Engineer: The target is a SecDF P1 head subdomain-containing protein from Nioella sp., possibly just one domain of it: MLLALVVGLSSNASSEPMPGGAEIILTAQGQIYTIPVDQIASVVARTGEFTGTPVVELELSAEGAVLLAQVTTAHLNQQLDLAVCGDVLMSPTVREPITGGSLLISGGFSMEEATTLAGRIAGQVPCG

The starting design is a 70-residue minibinder: QISLSDRVVLVLFADDDDGRFYALSDRPLPIGRRYELSDGSTAVAERQARRRSAGRERYLTQFRWEPPPQ

The predicted pose of the binder on its target:
């Protein structure tokens, strides 16, 4: 089976095999949105500034930032589920559109879990 | 009335039992300042930390959302 022949068009530089890693899935009001891994510019696990607990901090590409801004604008005052690898990690209510392409994911996980999650979002660790 | 959306990159709530959320900005935001959110509600800047992000000096601000009157 040759790479599943996912010729899925990366709107970015080149076609690459789809990693076995995670996509970020956003769900609100029955609408499903996908942030593909090639729209993640950076992701890091670190200790949260104010809580002292682990967080995953990510920056999206310009294209990802536009998508996130559109989604959060369309779903103002609605609950938005954020899922990675099929696990809903947080379900905040959108009080303000996110226009700068930055996300902070906190969900009561250990540093080991946060590091693994960051690797999954970056396409370096498979979901399984 | 100062609109928050003109000042920040907004991040999602991590745990909103207390009505807190976090935003990044390129400029510091005065603590205690109230900001109007896009839904017409208000949030108050509670704490702020300087941080370098993507090669730039940025500011992470913890906000407390003020629920509308009951």
């Amino acid at each position: 089976m040759l790479l599943a022949l996912v010729v899925g068009l990366s709107s970015n530089a080149s076609s690459e095999p789809m990693p076995g890693g995670a996509e970020i899935i956003l769900t609100a009001q029955g609408q499903i949105y996908t942030i593909p891994v090639d729209q993640i510019a950076s992701v890091v696990a670190r200790t949260g500034e104010f809580t002292g607990t682990p967080v995953v901090e990510l920056e999206l590409s310009a294209e990802g930032a536009v998508l996130l801004a559109q989604v959060t604008t369309a779903h103002l005052n609605q609950q938005l589920d954020l899922a990675v690898c099929g696990d809903v990690l947080m379900s905040p209510t959108v009080r303000e559109p996110i226009t700068g392409g930055s996300l902070l994911i906190s969900g009561g996980f250990s540093m080991e879990e946060a590091t693994t999650l960051a690797g999954r979002i970056a396409g370096q660790v498979p979901c399984g | 009335q100062i609109s928050l959306s003109d000042r920040v990159v907004l991040v999602l709530f991590a745990d909103d039992d207390d009505g807190r959320f976090y935003a990044l900005s390129d400029r510091p935001l005065p603590i205690g300042r109230r900001y109007e959110l896009s839904d017409g509600s208000t949030a108050v800047a509670e704490r702020q930390a300087r941080r370098r992000s993507a090669g730039r000096e940025r500011y992470l601000t913890q906000f407390r959302w003020e629920p509308p009157p009951q």

Where do they meet?

Analyst: Binder strands 4 and 5 face the target's Glu49, Phe50, Glu57 and Glu59. Strands 1 and 3 and adjoining loops cover the target's stretch from Pro92 to Leu104. All structures and binding effects here are computed, not measured.

Engineer: What do V11W and L37Y do to the binder?

Analyst: They are predicted to weaken binding, so the start remains the incumbent. Position 11 moves from the target's Leu104 to Glu96 and Ile98. Tyr37 hydrogen-bonds to Glu96, but binder Ser38 loses its own bonds there, perhaps displaced by the larger rings.

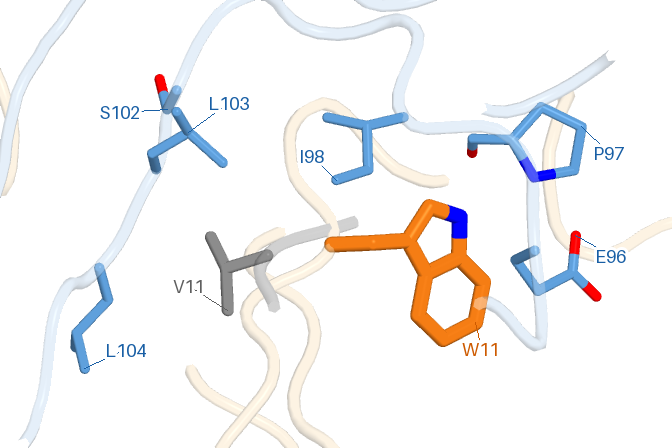
V11W near Glu96, Ile98 and Leu104, with the old side chain gray, the new one orange and target residues blue. These views use one predicted model apiece and draw its polar contacts as dashes; some don't hold up in repeat predictions, and the text doesn't count them.

Engineer: And R47Q with A49D, on strand 4?

Analyst: This mutant is predicted to diminish binding. Both positions still touch the target's Phe50, but Asp49 brings negative charge beside the target's Glu49, suggesting repulsion.

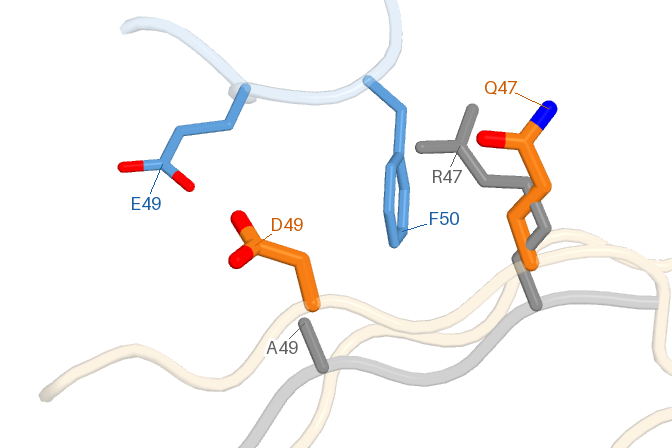
A49D and R47Q beside the target's Glu49 and Phe50.

Engineer: What about D39A with L60Q?

Analyst: Binding is predicted to weaken sharply, and no reliable pose emerges. Loop residue Asp39 loses the carboxylate that pairs with the target's Arg95, while strand 5's Leu60, which lies against the target's Phe50, turns polar. Either could matter.

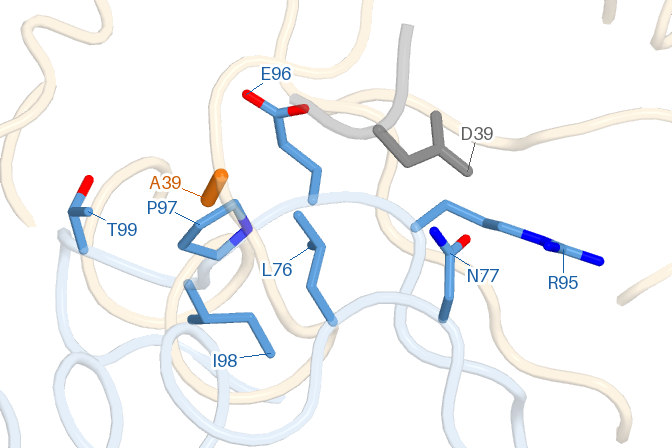
D39A overlaid on the incumbent's pose, near the target's Asn77 and Arg95.

Engineer: A14D and Y22S?

Analyst: They are predicted to diminish binding. The pose shifts, and loop position 14 loses its faint contact with the target's Met90. On strand 2, serine only grazes the target's Phe50, where tyrosine supplies an aromatic partner.

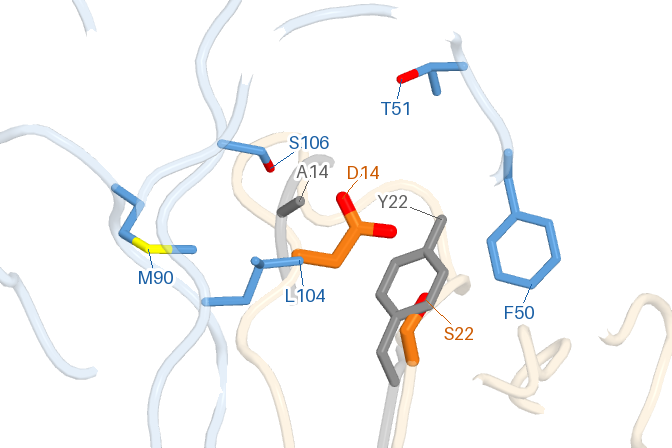
Y22S and A14D with the target's Phe50 and Met90.

Engineer: Suppose D39A comes with D16A.

Analyst: That is predicted to weaken binding greatly, again leaving the pose uncertain. Binder Asp16 only brushes the target's Pro92 and Thr93, so suspicion falls on the recurring D39A, though it never appears alone.

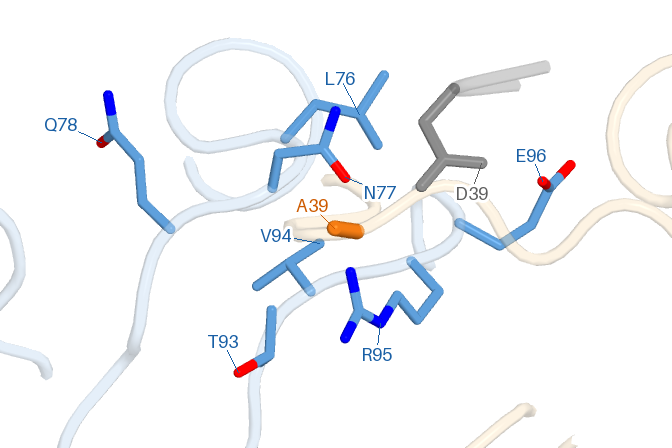
D39A superimposed on the incumbent's pose, by the target's Leu76, Asn77 and Arg95.

Engineer: How about D39H with R58V?

Analyst: Predicted binding is essentially unchanged, and the incumbent stays. His39 keeps contact with the target's Asn77 but drops the Arg95 salt bridge, and Val58 gives up the bridge to the target's Glu59. Neither charge pair seems essential.

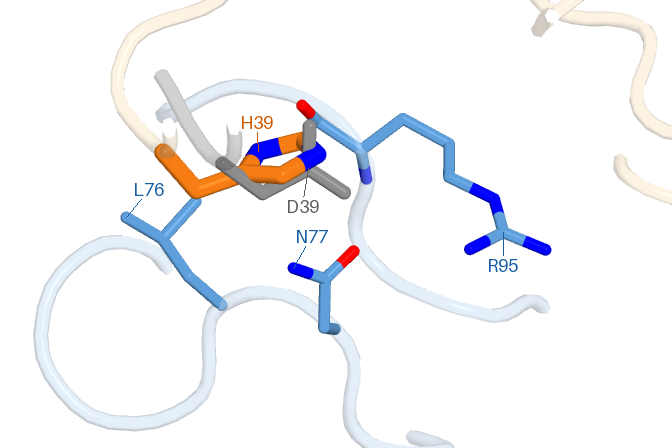
D39H beside the target's Leu76, Asn77 and Arg95.

Engineer: L10A and F13G?

Analyst: These are predicted to boost binding, making this mutant the incumbent. Strand 1's position 10 leaves the target's Glu96 and Ile98 to skim Thr99 and Gly100. Gly13 trades a ring contact with the target's Pro92 for a backbone-to-backbone hydrogen bond with Ser102. Less bulk may let the main chains approach.

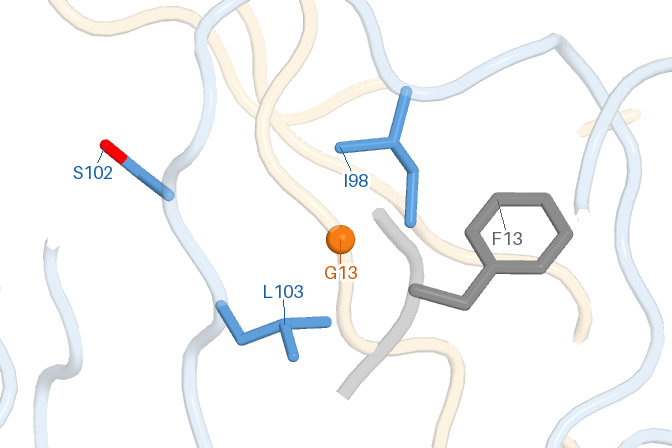
F13G near the target's Ser102, with the old binder overlaid on the new pose.

Engineer: What follows from L12W with R51H?

Analyst: Binding is predicted to hold level, so neither is kept. In a shifted pose, Trp12 makes only glancing contacts where leucine rests on the target's Ser102. His51 replaces salt bridges to the target's Glu49 and Glu57 with a hydrogen bond to Glu49, while binder Ser53 bonds to Glu57, possibly compensating.

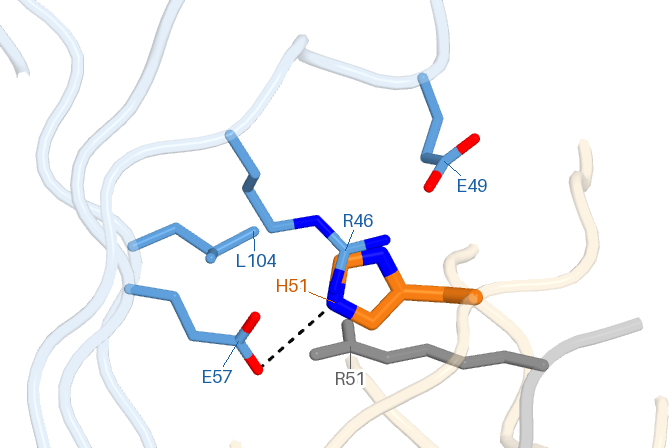
R51H among the target's Arg46, Glu49, Glu57 and Leu104.

Engineer: And A14L with R51I?

Analyst: The pair is predicted to weaken binding. The binder docks differently, with Leu14 finding no stable partner and Ile51 against the target's Ile98 and Leu103. Isoleucine cannot pair with the glutamates, which may release an anchor.

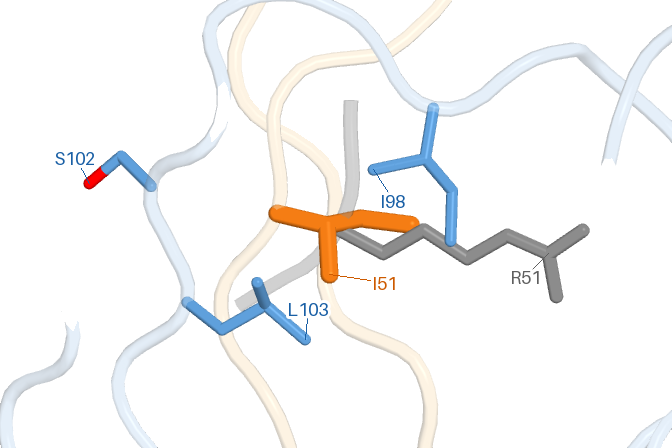
R51I by the target's Ile98 and Leu103, with the old binder superimposed on the new pose.

Engineer: A10Q with S53H?

Analyst: This mutant is predicted to strengthen binding and becomes the incumbent. Gln10 lies against the target's Gly100, and its longer polar side chain hydrogen-bonds to Ser102. Position 53, on strand 4, has no lasting contact before or after, so its share is unclear.

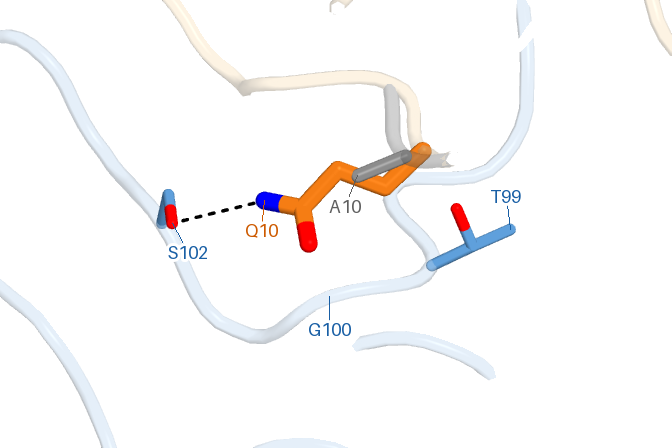
A10Q beside the target's Thr99, Gly100 and Ser102.

Engineer: What do L37F and L60I do?

Analyst: They are predicted to diminish binding substantially. Phe37 retains the target's Arg95 but leaves Glu96, and Ile60 still meets Phe50. The pose shifts, and binder Val11 and Gly13 lose backbone bonds to the target's Thr99 and Ser102, so shape may matter as much as hydrophobicity.

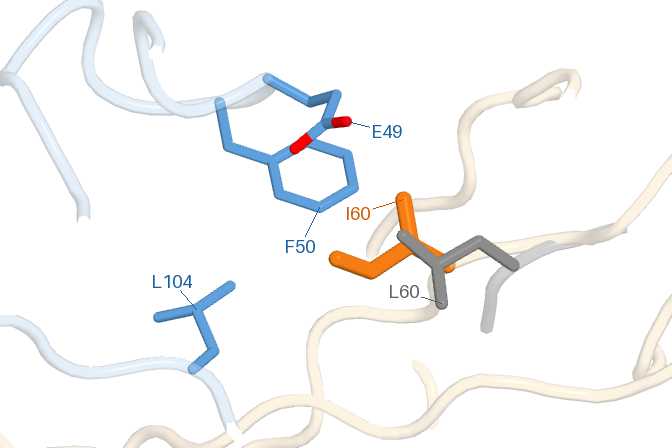
L60I by the target's Glu49, Phe50 and Leu104.

Engineer: S38R and A49K?

Analyst: Binding is predicted to diminish steeply. Arg38 leans on the target's Pro97, forfeiting serine's hydrogen bonds to Glu96. Lys49 touches the target's Glu49 without forming a salt bridge, and binder Val11 loses its backbone pairing with the target's Thr99.

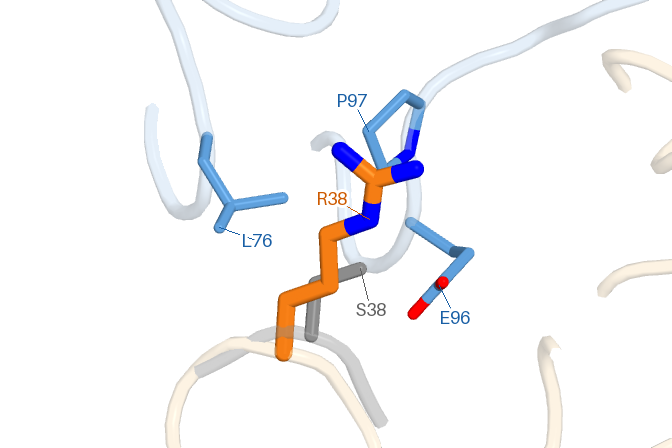
S38R near the target's Leu76, Glu96 and Pro97.

Engineer: And V11I with A49E?

Analyst: Together they are predicted to weaken binding severely. Ile11 still touches the target's Glu96 but loses the bonds to Thr99. The binder's new Glu49 sits against the target's Glu49 and Phe50. Mutants with either charge here fare worse, hinting that size matters, although each carries a second mutation.

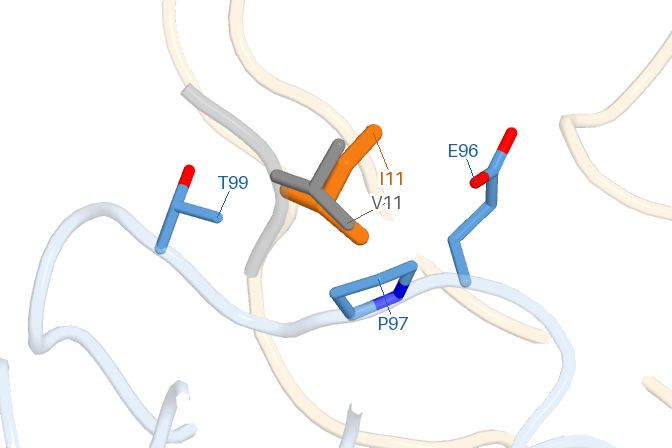
V11I beside the target's Glu96, Pro97 and Thr99.

Engineer: L12V with R51Y?

Analyst: This combination is predicted to diminish binding. The binder adopts another pose: position 12 leaves the target's Ser102 and Leu104 for Arg95, and Tyr51 hydrogen-bonds to the target's Glu96. That apparently does not repay the lost contacts, including arginine's salt bridges.

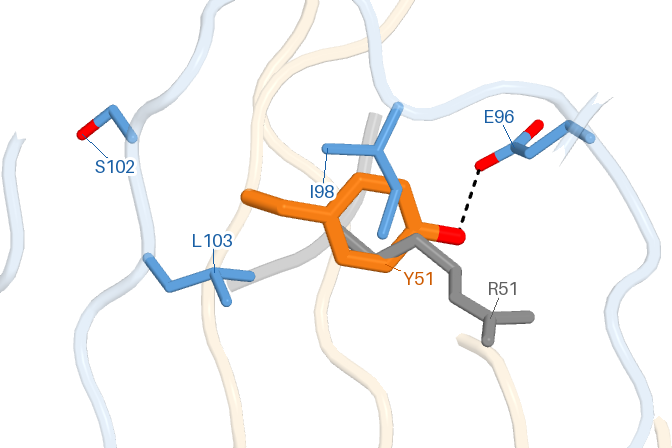
R51Y near the target's Glu96 and Ile98, with the old binder overlaid on the new pose.

Engineer: What if R51H comes with R47I?

Analyst: Binding is predicted to weaken greatly, with no dependable pose. In the incumbent, Arg47 lies on the target's Phe50 and hydrogen-bonds to its backbone, a bond isoleucine's side chain cannot make. His51 is tolerated alongside L12W, so R47I or the loss of both arginines may be responsible.

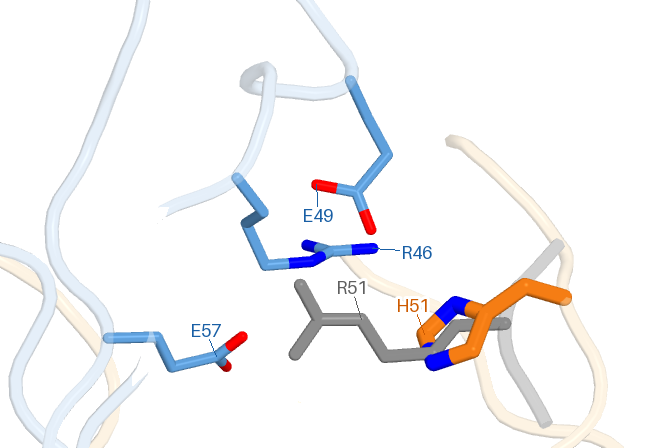
R51H placed on the incumbent's pose, by the target's Arg46, Glu49 and Glu57.

Engineer: Q10A and L24Y?

Analyst: They are predicted to boost binding, and this mutant takes over as incumbent. Strand 2's Tyr24 reaches the target's Glu57 and hydrogen-bonds to it, where leucine has no stable contact. Binder His53 now bonds to the target's Glu59. Ala10 stays on the target's Gly100 but loses the Ser102 bond, and Gly13's backbone bonds also go. The glutamate contacts plausibly outweigh those losses.

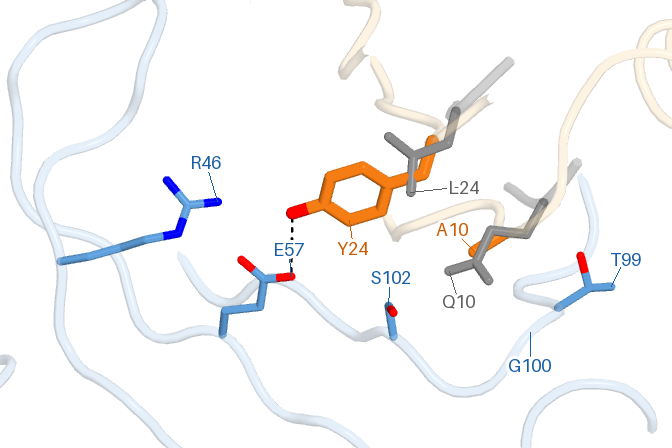
Q10A and L24Y with the target's Glu57, Gly100 and Ser102.

Engineer: D39E with Q48L?

Analyst: This mutant is predicted to diminish binding drastically, and its placement is unresolved. In the incumbent, Asp39 hydrogen-bonds to the target's Asn77, while Gln48 just skims the target's Phe50. Glutamate's extra length may spoil the fit, but the contacts cannot settle it.

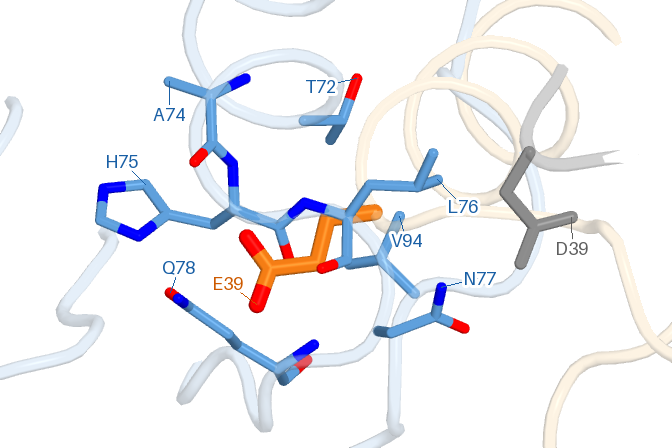
D39E overlaid on the incumbent's pose, near the target's Leu76 and Asn77.

Engineer: Which design comes out best overall?

Analyst: The incumbent carrying L10A, F13G, L24Y and S53H, which is predicted to bind far more strongly than the start, with a confidently modelled interface: QISLSDRVVAVLGADDDDGRFYAYSDRPLPIGRRYELSDGSTAVAERQARRRHAGRERYLTQFRWEPPPQ

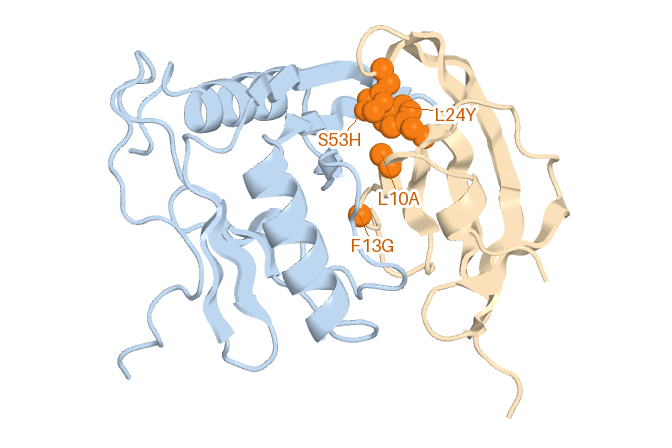
The final complex, with the target pale blue, the binder pale orange and side chains that differ from the start as orange spheres.

Engineer: So what does this target want?

Analyst: Mutations come in pairs, so single-position preferences are inferences. The predictions favor a compact strand 1 edge: alanine or glutamine at 10, Val11 pairing its backbone with the target's Thr99, Leu12 on the target's Ser102 and Leu104, and glycine at 13.

Around the target's Phe50, they favor the binder's aromatic Tyr22, small Ala49, hydrophobic Leu60 and hydrogen-bonding Arg47. The target's Glu49, Glu57 and Glu59 suit positive or hydrogen-bonding partners, here Arg51, Tyr24 and His53. Binder Phe21, Leu37 and Trp65 cover the target's Arg95, Ser38 bonds to the target's Glu96, and aspartate or perhaps histidine at 39 meets the target's Asn77.

The predictions disfavor extra bulk at binder positions 11, 37 and 38, charged residues at 49, isoleucine or tyrosine at 51, and alanine or glutamate at 39.